Designing an antibody Fv against L-rhamnose mutarotase

A lone tryptophan, set in a loop beside helices rich in charged residues, marks this site on L-rhamnose mutarotase from Marinilabiliales. All structures and binding effects here are computed, not measured.

Target: MMEEPSTKKKLQRVCLTLDLVNDPNLISEYKKYHRPANTWEVIIEGIRNAGIEIMDIYNVDNRLFMICEFPSELSLVECWRKMADAPKQDEWAELMAKFQQALPGHKLEWVEMERIFTLNNTN

Starting Fv: VH: QVQLVESGGGVAQPGRSLRLSCAASGFTFRYYSMHWVRQAPGKGLEWVAGISFDGEEKYYTDSVKGRFTISRDNSRSTLYLDINSLRAEDTAVYYCARFSFGKNKSAIDLWGLGTLVTVSS VL: DIQVTQSPSSLSAFVGDRVTITCRASQGISNYLNWYQQKPGRAPKLLISSATRLQRGVPSRFTASGSGTHFTLTISSLQPEDFATYYCQQYDLSPHIAFGGGTKVDIK

Structure prediction before any mutation:
Amino acid sequence: MMEEPSTKKKLQRVCLTLDLVNDPNLISEYKKYHRPANTWEVIIEGIRNAGIEIMDIYNVDNRLFMICEFPSELSLVECWRKMADAPKQDEWAELMAKFQQALPGHKLEWVEMERIFTLNNTN
Amino acid sequence: QVQLVESGGGVAQPGRSLRLSCAASGFTFRYYSMHWVRQAPGKGLEWVAGISFDGEEKYYTDSVKGRFTISRDNSRSTLYLDINSLRAEDTAVYYCARFSFGKNKSAIDLWGLGTLVTVSS
Amino acid sequence: DIQVTQSPSSLSAFVGDRVTITCRASQGISNYLNWYQQKPGRAPKLLISSATRLQRGVPSRFTASGSGTHFTLTISSLQPEDFATYYCQQYDLSPHIAFGGGTKVDIK
């Protein structure tokens, strides 16, 4: 019996949030590091090698929002661990930490958000 | 060792041009905005020009606009200042300065030793 | 442009004296103010960032306060090695910078 290539890997979506220090100069500088020409290629490679297929970061005021998508058979914990071990990730994280502020009651980290509504309820 | 080393100073006549260079070593140059700060003999510090870490934004004090050009070459870890139409009041020691951004420190945290520019007839 | 004005322009004091240097901004700059020390023939050295944050290796006799438009640098017990010129420096959306006129401190 021939194996069907019947389904693309189903992606799961996780949304995360983190704050920046509420300083216009620091917010502006943080955004400059994320311009396409300024992103570190080795960091991009590390994200892809961790299994992450989509990573988009949005900003309003001092608030950040990340959409992250990866294959359903992986977990966020697995992807984050692999990314944390990637080349230059510690250096990038140290640089980013100069601009970032922990959410109240949290360590300095991206915090997973709960999805509280979805329009297309299939069950 | 983390350092900035300026060169290119010297004596020049009014109306002439000079290029100042600043070689950075011991840190990742392309992560920092850079500045030129000058000091006339016996006078205070005067900010002259600044450039973003990616070179996309450049800023100048009013007295040098149109005459001075700041630039950087991140592949060579070098900052430049092109000084045109030199005037007597441009006589100063020119410092290369690294600006660090951060929640705990946003300041010039590294200075070169300076290079002297003397404008005389 | 934001201007910063220092006072006094110079002072003389005895070792052990408490000295205070003032910096005033032409408009509110929150805590976007730094202090530098410069000894003759040397490049400046960062002492204080963000109006009040003492840099590593700077003696605890140096303190700074202020926000908005009025800032001070205080040396609680002046030492011979504190003979220098002191500059305040504001910054605004990088890379704009302005320095105060400086305060020369002479030890009697």

Binder residues are labelled heavy or light and numbered sequentially along each chain, not by an antibody scheme. Unlabelled residues belong to the target. Each step is made on, and compared with, the best design so far, called the baseline.

What does heavy F53Y/G102L do to the starting design?

Prediction: It ranks far lower. Heavy F53 originally rests against target E29, K32, Y33 and N38, while heavy G102 grazes L26 and K98. The variant has no reliable pose, so crowding from the added bulk is only a guess.

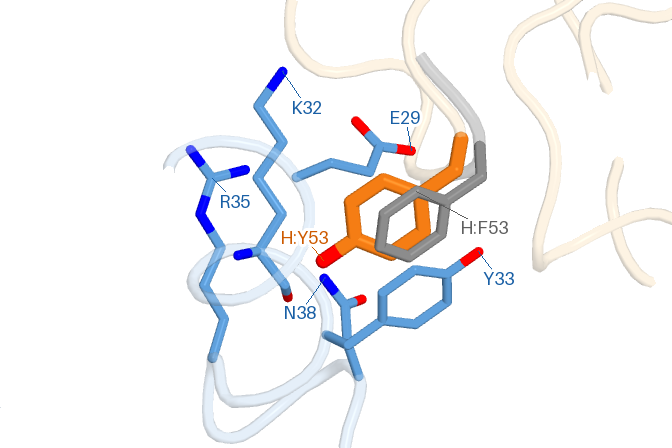
Heavy F53Y is overlaid on the earlier pose, with the old side chain gray, the new one orange, and target E29, K32, Y33 and N38 blue. The close-ups each come from a single predicted structure, whose polar contacts are dashed; the discussion ignores those that don't recur across predictions.

How does heavy F53R/K103A fare?

Prediction: This pair also falls far behind. Heavy K103 lies against target V21 and K98, hydrogen-bonds to the backbones of A97 and Q100, and pairs its own backbone with that of K98. Alanine lacks that reach, and arginine puts charge at a packing position, but without a dependable pose neither explanation can be checked.

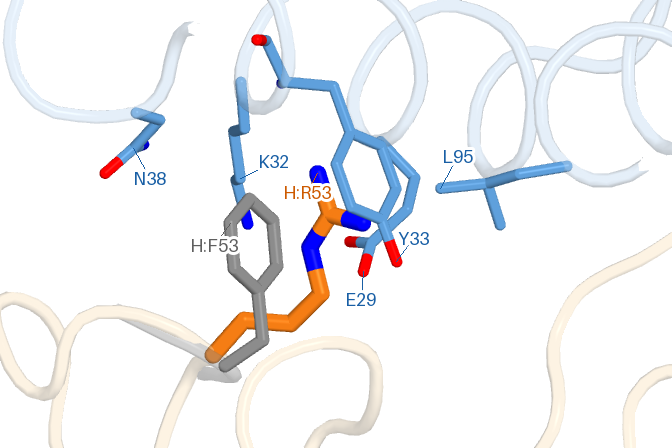
Heavy F53R is laid onto the earlier pose near target E29, K32, Y33 and N38.

What follows from light Y32H?

Prediction: It comes out ahead and joins the baseline. The tyrosine touches and hydrogen-bonds to target D23. Histidine keeps both contacts and adds a hydrogen bond to N25, so its compact ring with two nitrogens seems to suit this polar patch.

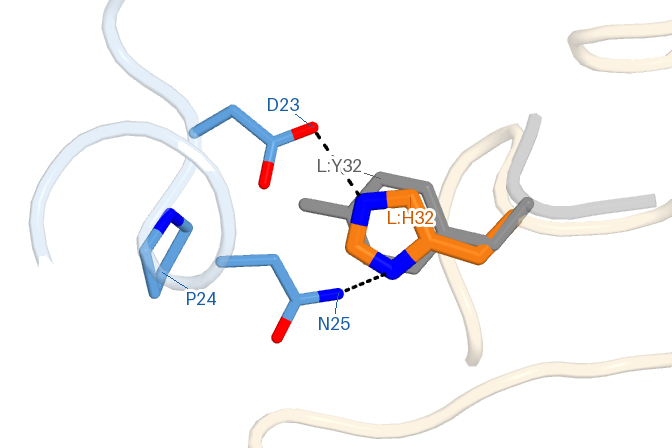
Light Y32H appears beside target D23, P24 and N25.

Where does heavy D54S/F101T rank?

Prediction: Lower than the baseline. Serine keeps the hydrogen bond from heavy D54 to target N38 but loses the packing. Heavy F101 covers L26, E29 and F99, whereas threonine reaches only E29. The lost packing probably outweighs new bonds from heavy E56 to R35 and N38.

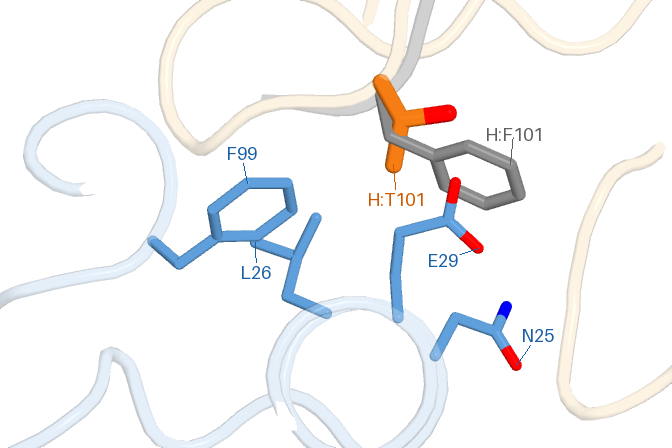
Heavy F101T is shown with target L26, E29 and F99.

What about heavy K103P alone?

Prediction: It is expected to hurt badly, and no trustworthy pose emerges. Proline has neither lysine's long, amine-tipped side chain nor a backbone NH, so it plausibly disrupts the hydrogen bonds to target A97, K98 and Q100.

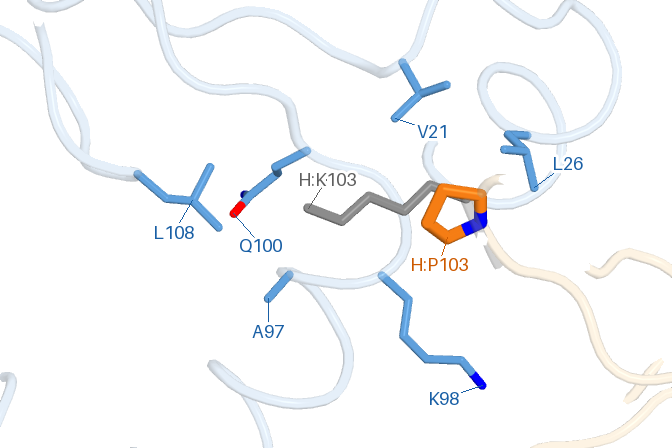
Heavy K103P is drawn with target V21, A97, K98 and Q100.

How does heavy F101N/G102P compare?

Prediction: The design ranks far worse and cannot be placed with confidence. Asparagine removes the ring that meets target L26 and F99, and proline restricts a flexible glycine position in CDR-H3. Either change could be responsible.

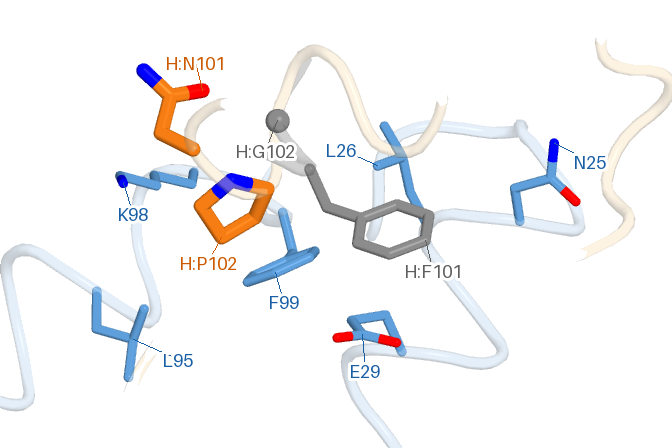
Heavy F101N/G102P is overlaid on the earlier pose near target L26, E29, K98 and F99.

Does light L93Y move the ranking?

Prediction: It comes out about level, so the baseline stays. The leucine's backbone hydrogen bond to target N25 gives way to a glancing touch, and the larger ring finds no new packing.

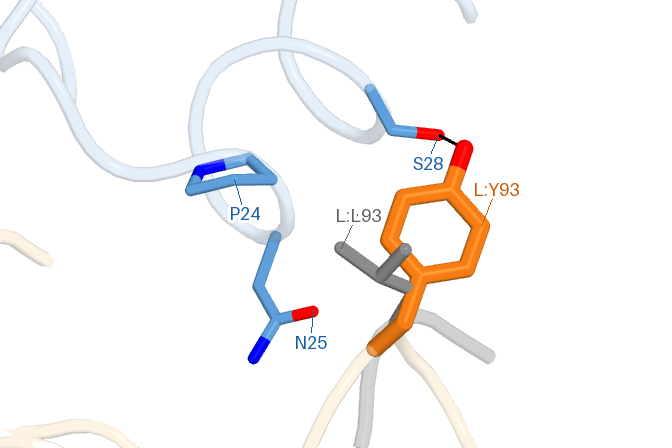
Light L93Y appears with target P24, N25 and S28.

What happens with heavy Y31F/D54Q?

Prediction: This step lands far behind. In the baseline, heavy Y31 leans on the tryptophan, target W40, and makes a backbone hydrogen bond to Y33, while heavy D54 bonds to N38. The variant's pose is too uncertain for contacts to explain why such modest changes cost so much.

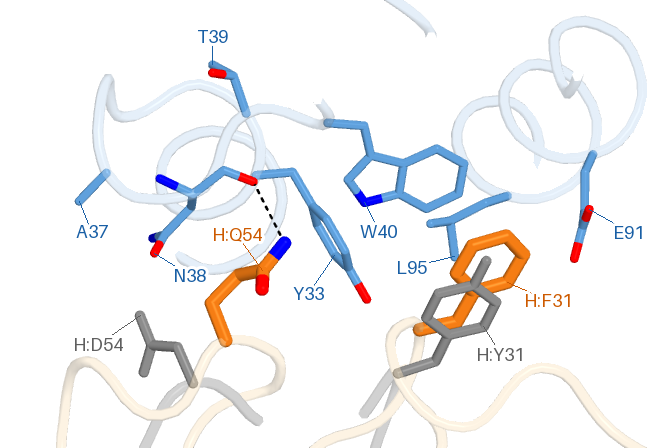
Heavy Y31F/D54Q is shown near target Y33, N38 and W40.

What is the effect of heavy K103D?

Prediction: It ranks much lower. Aspartate only brushes target K98, losing the lysine's hydrogen bonds and its contact with V21. Light H32 also loses its packing against D23 and its bond to N25. A short acid is probably a poor partner for backbone carbonyls, which need a donor.

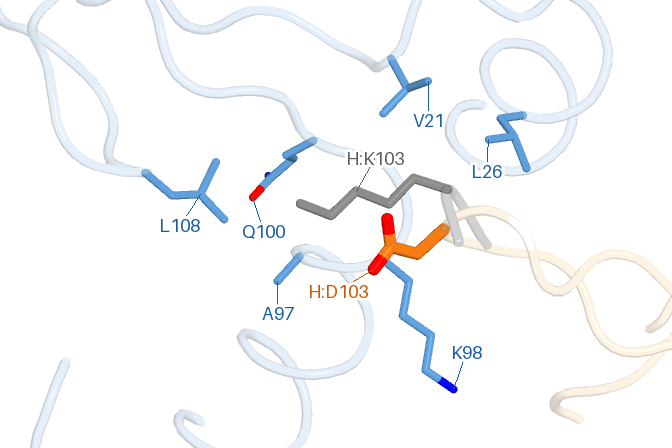
Heavy K103D is drawn beside target V21, A97, K98 and Q100.

Where does heavy G102S leave the design?

Prediction: In about the same place, and the change is not kept. Serine settles against target K98, which glycine scarcely reaches. There seems to be room for a small side chain, with little to gain.

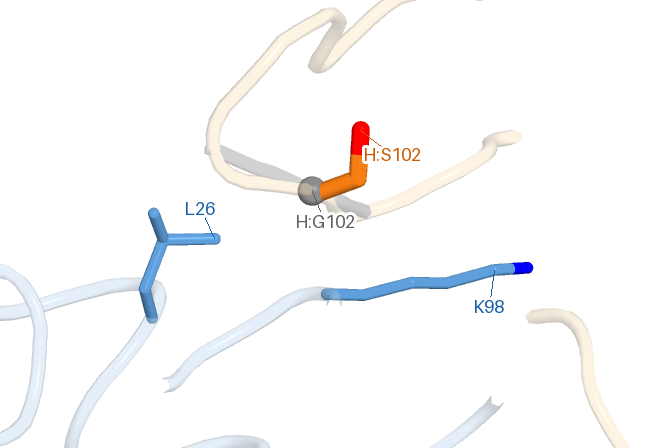
Heavy G102S appears with target L26 and K98.

Is heavy F53P/E57D expected to help or hurt?

Prediction: It is expected to hurt. Aspartate preserves the salt bridges from heavy E57 to target K32 and R35, but proline only skims E29, Y33 and N38. Lost packing is the likelier cause, though the step does not separate the changes.

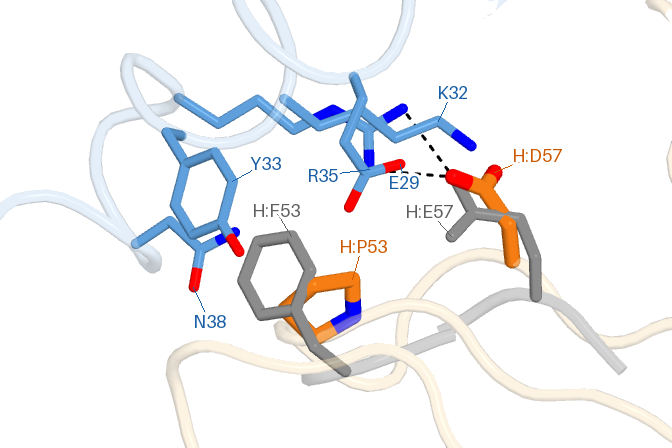
Heavy F53P/E57D is shown with target K32, Y33, R35 and N38.

How do heavy K103Y/light S94E fare together?

Prediction: They come out far behind. Tyrosine retains contact with target V21 and the backbone pairing with K98, but loses the bonds to A97 and Q100. Light S94 hardly meets N25, and its replacement gains a salt bridge to K32 while approaching the like charge of E29. Light H32 also stops packing against D23. Both missing bonds and repulsion may contribute.

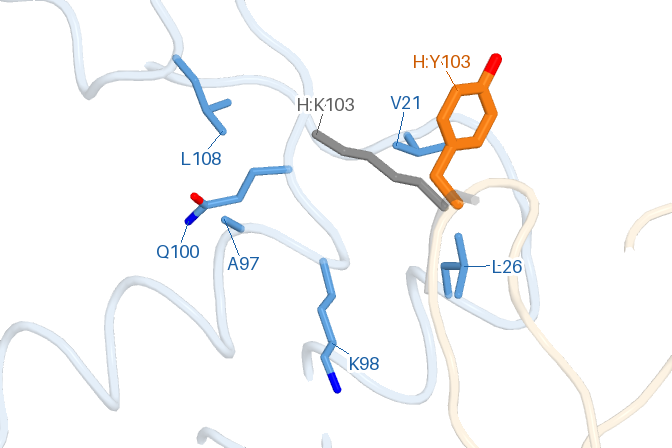
Heavy K103Y is drawn near target V21, A97, K98 and Q100.

What does heavy F53L do?

Prediction: It ranks higher and is carried forward with light Y32H. Leucine holds the ring's contacts with target Y33 and N38 but gives up E29 and K32. Heavy E57 loses its salt bridge to K32, and light H32 its packing against D23. These losses do not explain the gain.

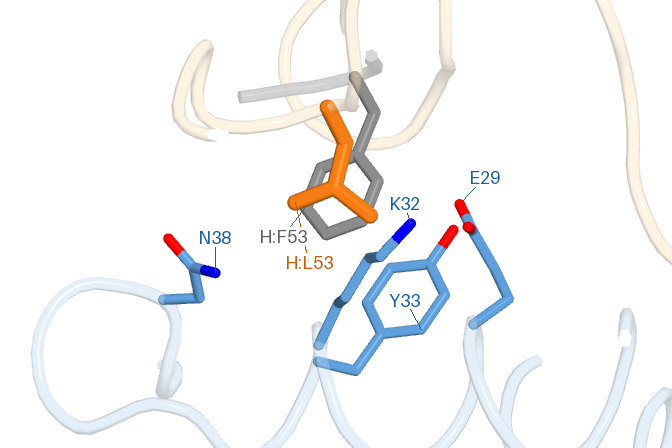
Heavy F53L appears beside target E29, K32, Y33 and N38.

What comes of heavy Y31I/light L93I?

Prediction: The pair ranks better, and both enter the baseline. Heavy I31 keeps the backbone bond to target Y33 and the contact with W40, and now also nestles against Y33. Light I93 rests on P24, where leucine by this stage only grazes N25. Heavy L53 gains contact with K32, while light Y91 loses a backbone bond to N25. Closer nonpolar packing may explain the result, but neither change can be credited alone.

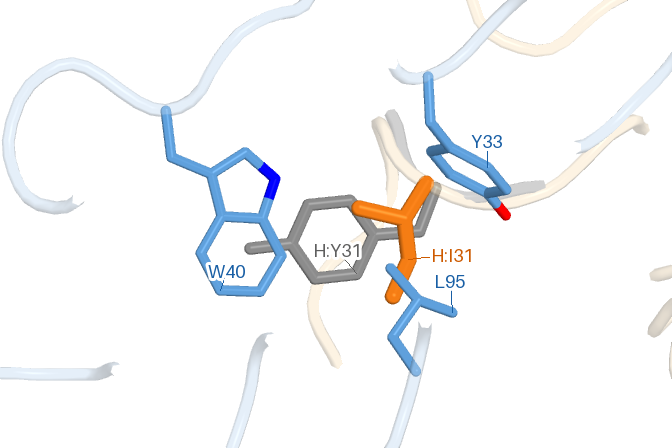
Heavy Y31I is shown with target Y33, W40 and L95.

How does heavy F101S rank?

Prediction: Worse than the baseline. Serine still meets target F99 but loses L26 and E29, and heavy L53 slips away from K32. As with threonine and asparagine here, a smaller polar side chain seems unable to replace the ring.

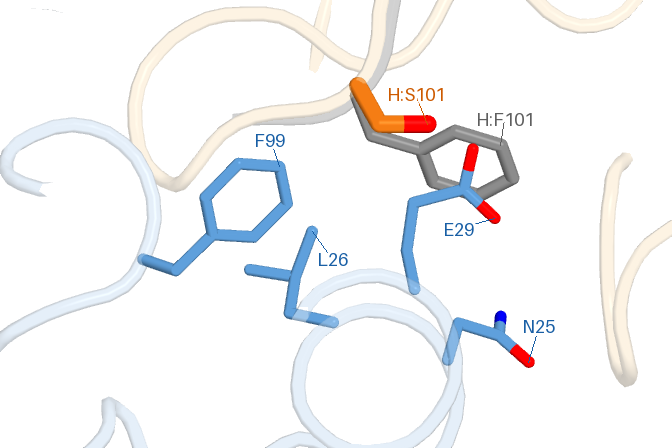
Heavy F101S is drawn with target L26, E29 and F99.

The best design combines heavy Y31I/F53L with light Y32H/L93I. It comes out far ahead of the start in the prediction, with a confidently modelled interface.

Final Fv: VH: QVQLVESGGGVAQPGRSLRLSCAASGFTFRIYSMHWVRQAPGKGLEWVAGISLDGEEKYYTDSVKGRFTISRDNSRSTLYLDINSLRAEDTAVYYCARFSFGKNKSAIDLWGLGTLVTVSS VL: DIQVTQSPSSLSAFVGDRVTITCRASQGISNHLNWYQQKPGRAPKLLISSATRLQRGVPSRFTASGSGTHFTLTISSLQPEDFATYYCQQYDISPHIAFGGGTKVDIK

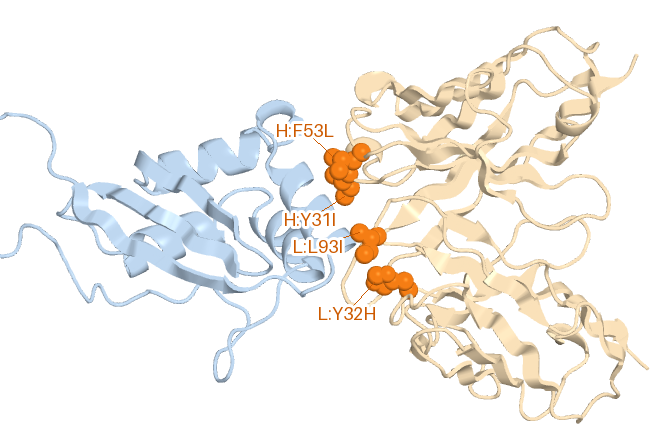
The whole final complex shows the target in pale blue, the binder in pale orange, and side chains that differ from the start as orange spheres.

The predictions favor keeping heavy K103, a long donor that reaches the target backbone at A97 and Q100, and heavy F101, a ring spanning L26, E29 and F99. They favor branched nonpolar side chains at heavy 53, against Y33 and N38, and, tested only together, at heavy 31 against Y33 and W40 and light 93 against P24. Histidine at light 32 suits D23, while acidic heavy D54 and E57 complement R35. Heavy 102 tolerates glycine or serine. Best avoided are replacements for heavy K103, small polar residues at heavy 101, and proline in these heavy-chain loops, which appears only in designs that rank lower.